Researcher: The target is a Mut7-C RNAse domain-containing protein from Halobacteria: MRFLLDTMCGGLVAYLRMCDYDTVYAGDREPVLESDDDLLAVAAAEDRTLVTRDTELAARAADAILLTALEVEEQLGELSEAGVELELAAAPSYCGRCNGGLERVDPSAETPEYAPSPVADPVDDSGGEDEDSDAMAVWRCQSCGQYFWRGSHWDCVAQVLARYSSLT

The starting design is an 83-residue helical minibinder: SRYGKADYDRLGERIKRTILELFRELRERHARRPLSPERRREIRMRLQDAYHSLYFETILREDYERIERKFERAVRELRRAIQ

Backbone model:
Amino acid sequence: MRFLLDTMCGGLVAYLRMCDYDTVYAGDREPVLESDDDLLAVAAAEDRTLVTRDTELAARAADAILLTALEVEEQLGELSEAGVELELAAAPSYCGRCNGGLERVDPSAETPEYAPSPVADPVDDSGGEDEDSDAMAVWRCQSCGQYFWRGSHWDCVAQVLARYSSLT
Amino acid sequence: SRYGKADYDRLGERIKRTILELFRELRERHARRPLSPERRREIRMRLQDAYHSLYFETILREDYERIERKFERAVRELRRAIQ
């Protein structure tokens, strides 16, 4: 499932991308997709489900999810009720910031200082209890160059999304 | 909320630039009077943790003013630790 979010739904963008959905945000386009006709044309041309709070726009789309809530956590619940699976990707494909493709960083590659090492010191890993002995998967966005990894913040998001698990 | 995705994106970029500046400050500090390997590693880990916690909160758009306050506090503490 591939999404187009209108400008009213910007709070969902990163959540859907972290759940491994290709998600276009109307506010990121140049020019911004503000008109109903442009939104419908892009949704049809790119085979995207339109997510909107506009009842008339939703009724015109071939595929749409109508949201009524203003708060992101309530909107996540509405997505879940509409059949959208909200589970964090084990190997994320989409940059949470820009929707660019993520690629796994080679352990031998140079990384910026703010990112963890792609592989914890592999030659000197003695099997100690040091967290540095675990390999850390790191991804880089092919479009914006941002580095991404699954740290403690990833766990916090998983906890938020657990409320909307369809398995219960 | 009165903060949109663009506001969070700008805050995220500000956090990244500031954290990179703190890494540079640490290198300059170390060059003037070397820190022990343990102390340097400790500060570097704190810089990475600060980036990770703060930058990715801006991606999820969770309470802009809280993120901003946490960021400003972290910067003050990290600068003090570098000195």
């Amino acid at each position: 499932m591939r999404f187009l979010l209108d400008t009213m739904c910007g709070g969902l963008v990163a959540y859907l991308r972290m759940c491994d959905y290709d998600t276009v945000y109307a506010g990121d386009r140049e020019p911004v997709l503000e008109s109903d006709d442009d939104l419908l044309a892009v949704a049809a041309a790119e085979d995207r489900t339109l997510v909107t709070r506009d009842t008339e726009l939703a009724a015109r789309a071939a595929d749409a999810i109508l949201l009524t809530a203003l708060e992101v956590e309530e909107q996540l619940g509405e997505l879940s009720e509409a059949g959208v699976e909200l589970e964090l990707a084990a190997a994320p494909s989409y940059c949470g910031r820009c929707n660019g493709g993520l690629e796994r960083v080679d352990p031998s590659a140079e990384t910026p200082e703010y990112a963890p090492s792609p592989v914890a010191d592999p030659v000197d890993d003695s099997g100690g209890e040091d967290e540095d002995s675990d390999a850390m998967a790191v991804w880089r966005c092919q479009s914006c160059g941002q580095y991404f990894w699954r740290g403690s913040h990833w766990d916090c998001v998983a906890q938020v999304l657990a409320r909307y698990s369809s398995l219960t | 909320s009165r903060y949109g995705k663009a506001d969070y994106d700008r805050l995220g970029e500000r956090i990244k630039r500031t954290i990179l500046e703190l890494f540079r400050e640490l290198r300059e500090r170390h060059a003037r009077r070397p820190l022990s390997p343990e102390r340097r590693r400790e500060i570097r880990m704190r810089l990475q943790d600060a980036y990770h916690s703060l930058y990715f909160e801006t991606i999820l758009r969770e309470d802009y003013e809280r993120i901003e306050r946490k960021f400003e506090r972290a910067v003050r503490e990290l600068r003090r630790a570098i000195q």

What does the site look like?

Modeller: On the target, it includes a loop carrying Glu113 and Tyr114, the stretch from Gln146 to Trp154, a loop with Gly96 and Arg97, and a helix bearing Ala14, Tyr15 and Met18. The binder meets it mainly with helix 2, helped by helix 1. All structures and outcomes here are computed, with no measurements behind them.

Researcher: In the binder, Phe23 on helix 1 rests against target Glu113 and Tyr114, and Arg44 on helix 2 forms a salt bridge with that glutamate. Does Phe23 to Arg with Arg44 to Gln improve or worsen predicted binding?

Modeller: It worsens it greatly. The mutant cannot be placed reliably, so its contacts are unknown. Losing both aromatic packing and a charge pair may be responsible, but their effects can't be separated here.

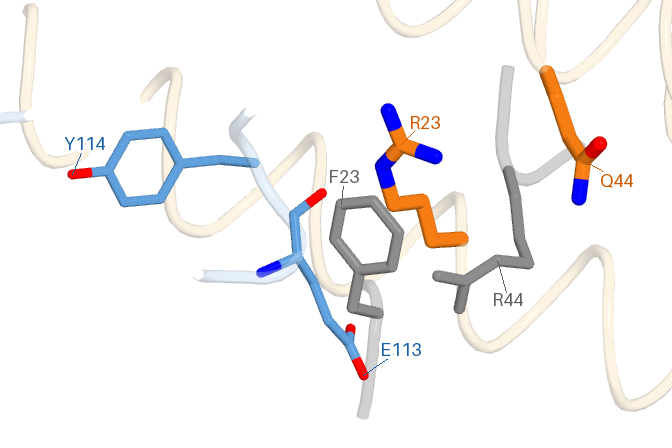
Phe23 to Arg and Arg44 to Gln near target Glu113 and Tyr114, with old side chains gray, new ones orange and target residues blue. Here and below, any dashes link polar atoms that lie close in one sampled model; only those that persist from model to model count as bonds in the text.

Researcher: Binder Glu62, in the loop after helix 2, hydrogen-bonds to target Tyr15. Does Glu62 to Val raise predicted binding?

Modeller: It doesn't; binding is about flat, so the start remains the working design. Valine makes no lasting contact, which suggests that the hydrogen bond contributes little.

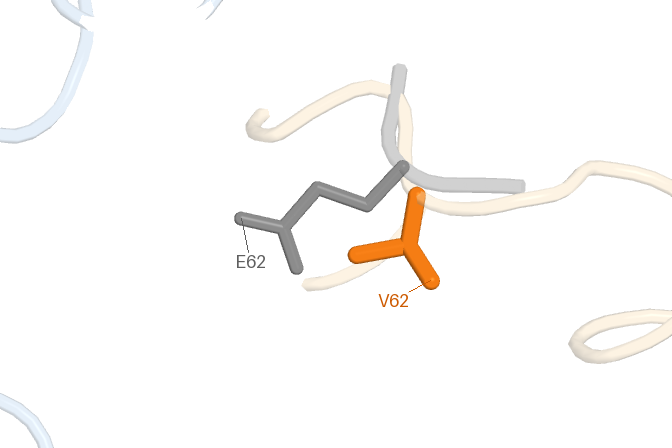
Glu62 to Val, with the old binder overlaid on the new pose and no target residue near enough to draw.

Researcher: Binder Tyr51, on helix 2, lies against target Tyr114 and Trp149 and hydrogen-bonds to target Gln146. Is Tyr51 to Phe beneficial, detrimental or neutral?

Modeller: Beneficial in the prediction, and it joins the working design. The ring keeps both aromatic partners without the hydrogen bond, so this spot may prefer a purely nonpolar group. Elsewhere, binder Leu60 reaches target Ala14 and binder Arg61 bonds to target Tyr25, while binder Glu62 loses its bond.

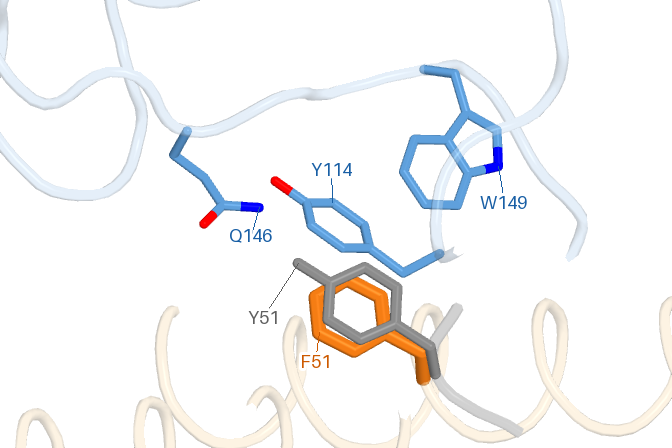
Tyr51 to Phe beside target Tyr114, Gln146 and Trp149.

Researcher: With that phenylalanine against target Tyr114 and Trp149, is the Phe51 to Ile mutant predicted to bind more strongly than the working design?

Modeller: No, it is predicted to be far weaker. Isoleucine touches target Tyr114 but not Trp149, and binder Glu13 loses its salt bridge to target Arg97. A short, branched side chain probably cannot span both rings.

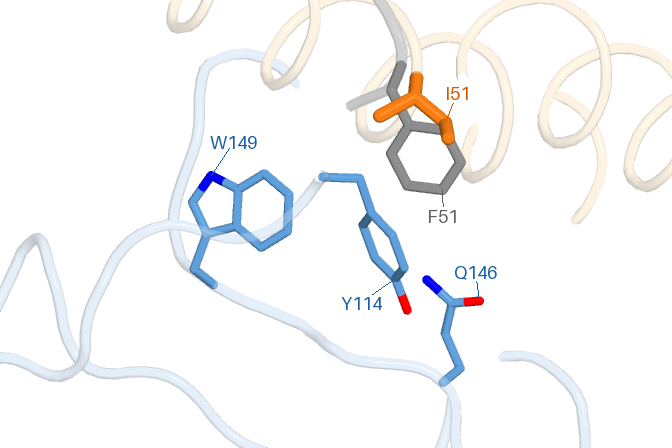
Phe51 to Ile beside target Tyr114, Gln146 and Trp149.

Researcher: Binder Ile59, late in helix 2, touches target Gly96 and Phe148. Does Ile59 to Leu improve or worsen modelled binding?

Modeller: It improves it, and the substitution is kept. Leucine touches target Gly96 and Arg97. That exchange of partners doesn't clearly explain the gain, though leucine generally suits a helix better.

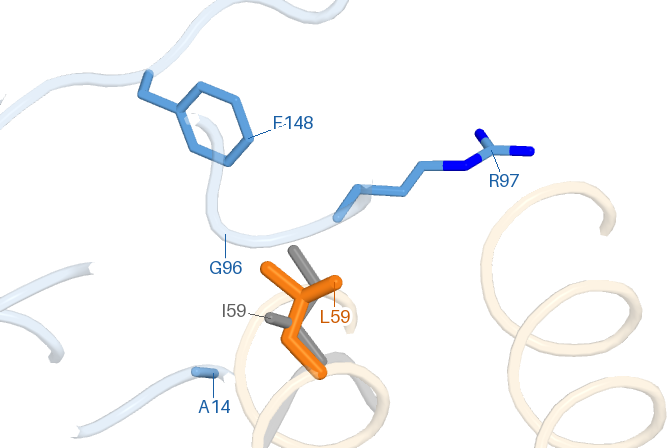
Ile59 to Leu among target Ala14, Gly96, Arg97 and Phe148.

Researcher: Binder Leu20, on helix 1, contacts target Tyr114, and binder Phe56, on helix 2, contacts target Phe148 and His153. Does Leu20 to Phe with Phe56 to Ala raise predicted binding?

Modeller: It doesn't; it lowers it. The new phenylalanine still meets target Tyr114, though binder Lys16 no longer does, and the alanine keeps only target His153. Lost bulk at position 56 is a plausible cause, but crowding at 20 could contribute.

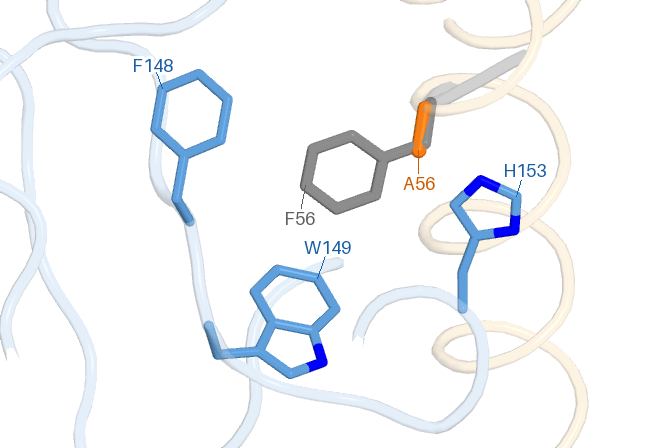
Phe56 to Ala near target Phe148, Trp149 and His153.

Researcher: Binder Glu13, on helix 1, now has no stable partner, while binder Phe51 still spans target Tyr114 and Trp149. Which label fits Glu13 to Gln with Phe51 to Leu: beneficial, detrimental or neutral?

Modeller: Strongly detrimental, as computed. The glutamine only grazes target Arg97, and the leucine holds target Tyr114 but misses Trp149. The resemblance to the isoleucine mutant points to the missing ring, without isolating it.

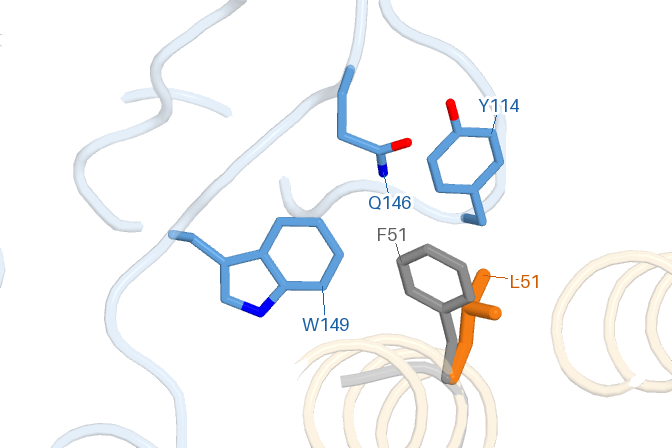
Phe51 to Leu beside target Tyr114, Gln146 and Trp149.

Researcher: On helix 2, binder Tyr55 touches and hydrogen-bonds to target Gln146, and binder Phe56 sits against target Phe148 and His153. Is the mutant with Tyr55 to Phe and Phe56 to Met a stronger predicted binder than the working design?

Modeller: Yes, stronger in the prediction, and both are carried forward. Binder Phe55 stays against target Gln146 without the bond. The methionine keeps the old partners and adds target Met18, perhaps because its flexible chain reaches where a rigid ring cannot. Binder His52 and Glu62 also gain bonds, to the target's Trp154 backbone and His153 respectively. The credit belongs to the pair.

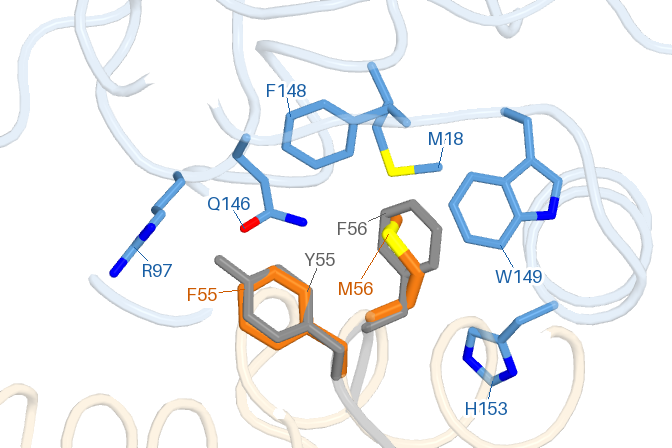
Tyr55 to Phe and Phe56 to Met among target Met18, Arg97, Gln146, Phe148, Trp149 and His153.

Researcher: Binder His52, on helix 2, nestles against target Trp149, Gly151, Ser152 and His153, bonding to the target backbone at Gly151, His153 and Trp154. Does His52 to Tyr improve or worsen expected binding?

Modeller: It worsens it. Tyrosine bonds to the target backbone at Trp149 and Gly151, giving up the bonds at His153 and Trp154. The larger ring probably cannot reproduce histidine's bonding geometry.

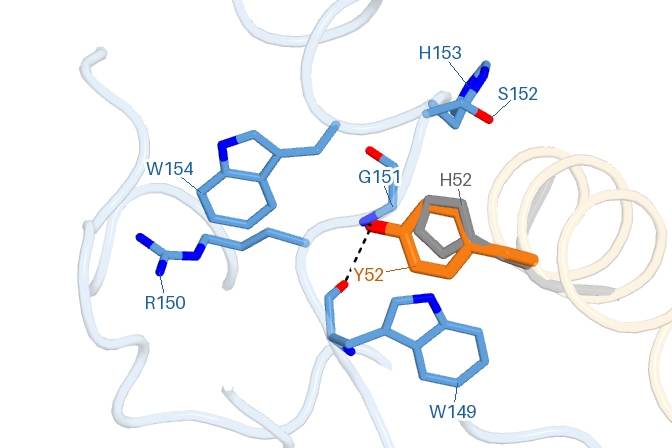
His52 to Tyr along target Trp149 through Trp154.

Researcher: Binder Arg27, on helix 1, forms a salt bridge with target Glu113, and binder Glu62 bonds to target His153. Does Arg27 to Met with Glu62 to Pro raise predicted binding?

Modeller: It doesn't; it lowers it sharply. Neither new residue holds a contact, and binder His52 loses its bonds to the target backbone at His153 and Trp154. The missing charge pair, a loop constrained by proline, or both could be responsible.

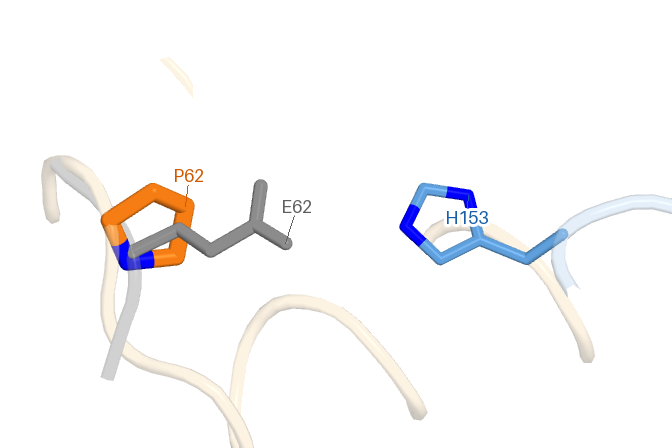
Glu62 to Pro near target His153.

Researcher: Back at binder His52, with its bonds to the target backbone, is His52 to Glu beneficial, detrimental or neutral?

Modeller: Detrimental, as modelled. Glutamate bonds to the target backbone at Gly151, Ser152 and His153, but not Trp154, and binder Glu62 loses its bond. As with tyrosine, backbone bonding alone seems insufficient without histidine's particular shape.

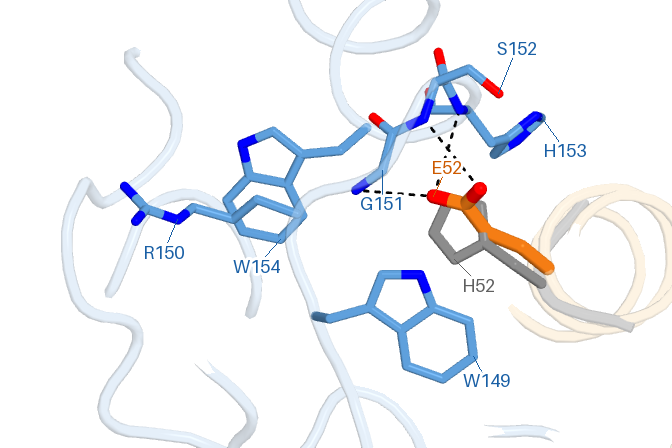
His52 to Glu along target Trp149 through Trp154.

Researcher: Binder Leu60, ending helix 2, leans on target Ala14 and Tyr15. Is the Leu60 to Ile mutant expected to bind more strongly than the working design?

Modeller: No, it is expected to be weaker. Isoleucine keeps target Tyr15 but loses Ala14, and bonds from binder His52 to target Trp154 and from binder Glu62 to target His153 disappear. Branching nearer the backbone probably fits this target helix less well.

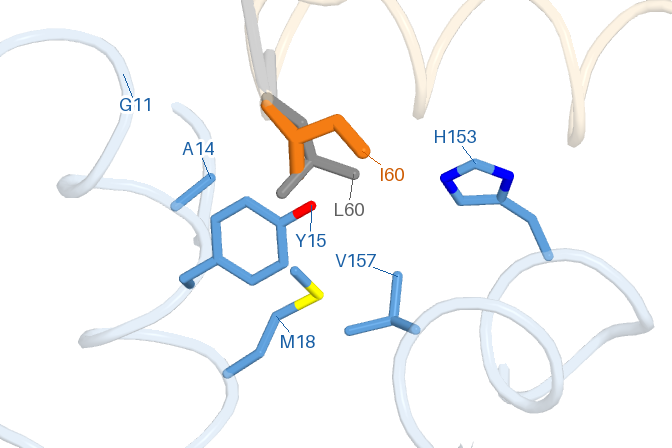
Leu60 to Ile among target Gly11, Ala14, Tyr15, Met18, His153 and Val157.

Researcher: Binder Arg44 pairs with target Glu113. Does Arg44 to Lys improve or worsen predicted binding?

Modeller: Neither; it looks neutral, and arginine stays. Lysine forms no persistent bridge, so this one seems dispensable, perhaps because binder Arg27 engages the same glutamate.

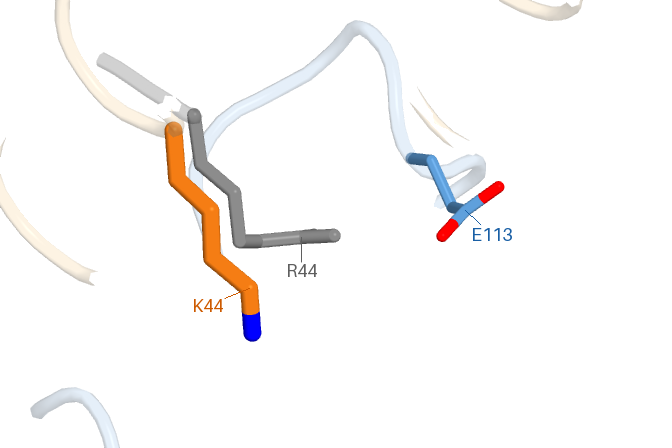
Arg44 to Lys near target Glu113.

Researcher: Binder Lys16, on helix 1, lies along target Tyr114 and bonds to target Gln146, close to the like charge of target Arg97. Does Lys16 to Ala raise modelled binding?

Modeller: It doesn't; it lowers it. Alanine only brushes target Tyr114, and other contacts go too, including that of binder Met56 with target Phe148. Lysine's reach and hydrogen bond apparently outweigh any repulsion.

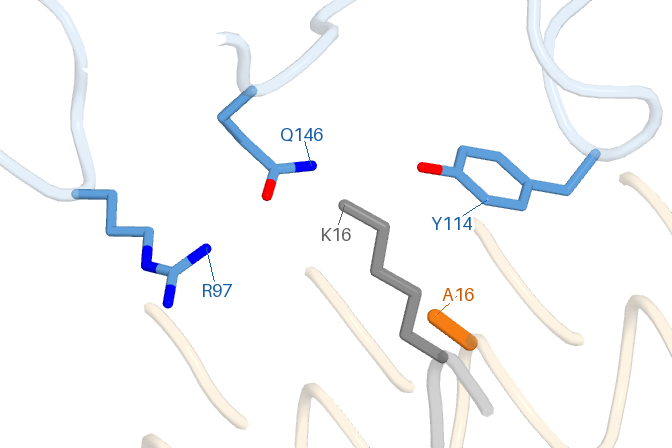
Lys16 to Ala near target Arg97, Tyr114 and Gln146.

Researcher: Binder Phe55 touches target Gln146, while binder Ala81, on helix 3, has no regular target contact. Is the mutant with Phe55 to Tyr and Ala81 to Leu a stronger predicted binder?

Modeller: No, about equivalent, so neither is kept. The tyrosine bonds to target Arg97 and Gln146, and the leucine finds no steady partner. Those bonds may only repay the cost of taking the hydroxyl out of water. This hints that methionine drove the earlier paired gain, though neither mutant isolates it.

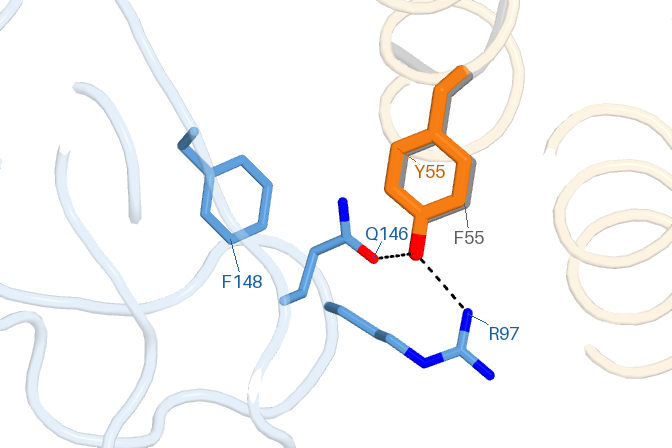
Phe55 to Tyr near target Arg97, Gln146 and Phe148.

Researcher: Which design comes out best overall?

Modeller: The one carrying Tyr51 to Phe, Tyr55 to Phe, Phe56 to Met and Ile59 to Leu. It is predicted to bind far better than the start, with a confidently modelled interface: SRYGKADYDRLGERIKRTILELFRELRERHARRPLSPERRREIRMRLQDAFHSLFMETLLREDYERIERKFERAVRELRRAIQ

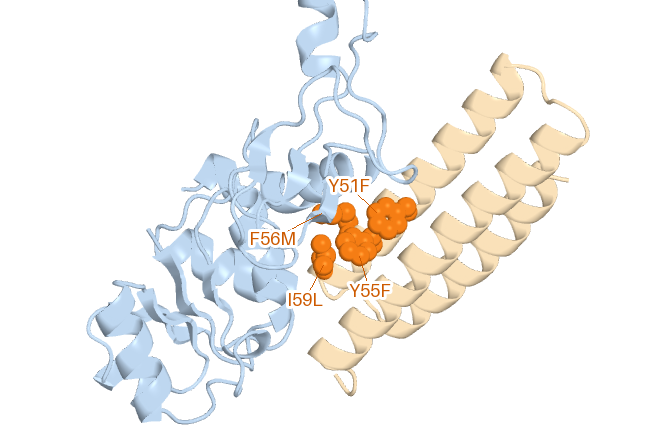
The final complex, with the target pale blue, the binder pale orange and side chains that differ from the start as orange spheres.

Researcher: What does this target want from a binder?

Modeller: The predictions favor a largely nonpolar face on helix 2: phenylalanine at 51 spanning target Tyr114 and Trp149, an aromatic ring at 55, probably methionine at 56 reaching target Met18, and leucine over isoleucine at 59 and 60. For polar contacts, they favor histidine at 52 against the target backbone, lysine at 16 bonding to target Gln146, and possibly arginine at 27 opposite target Glu113. The salt bridge from binder Arg44 appears to matter less.

They argue against isoleucine or leucine at 51, tyrosine or glutamate at 52, and alanine at 16. Arginine at 23, alanine at 56 and proline at 62 also look risky, though the evidence for those, as for leucine at 51, comes only from paired substitutions.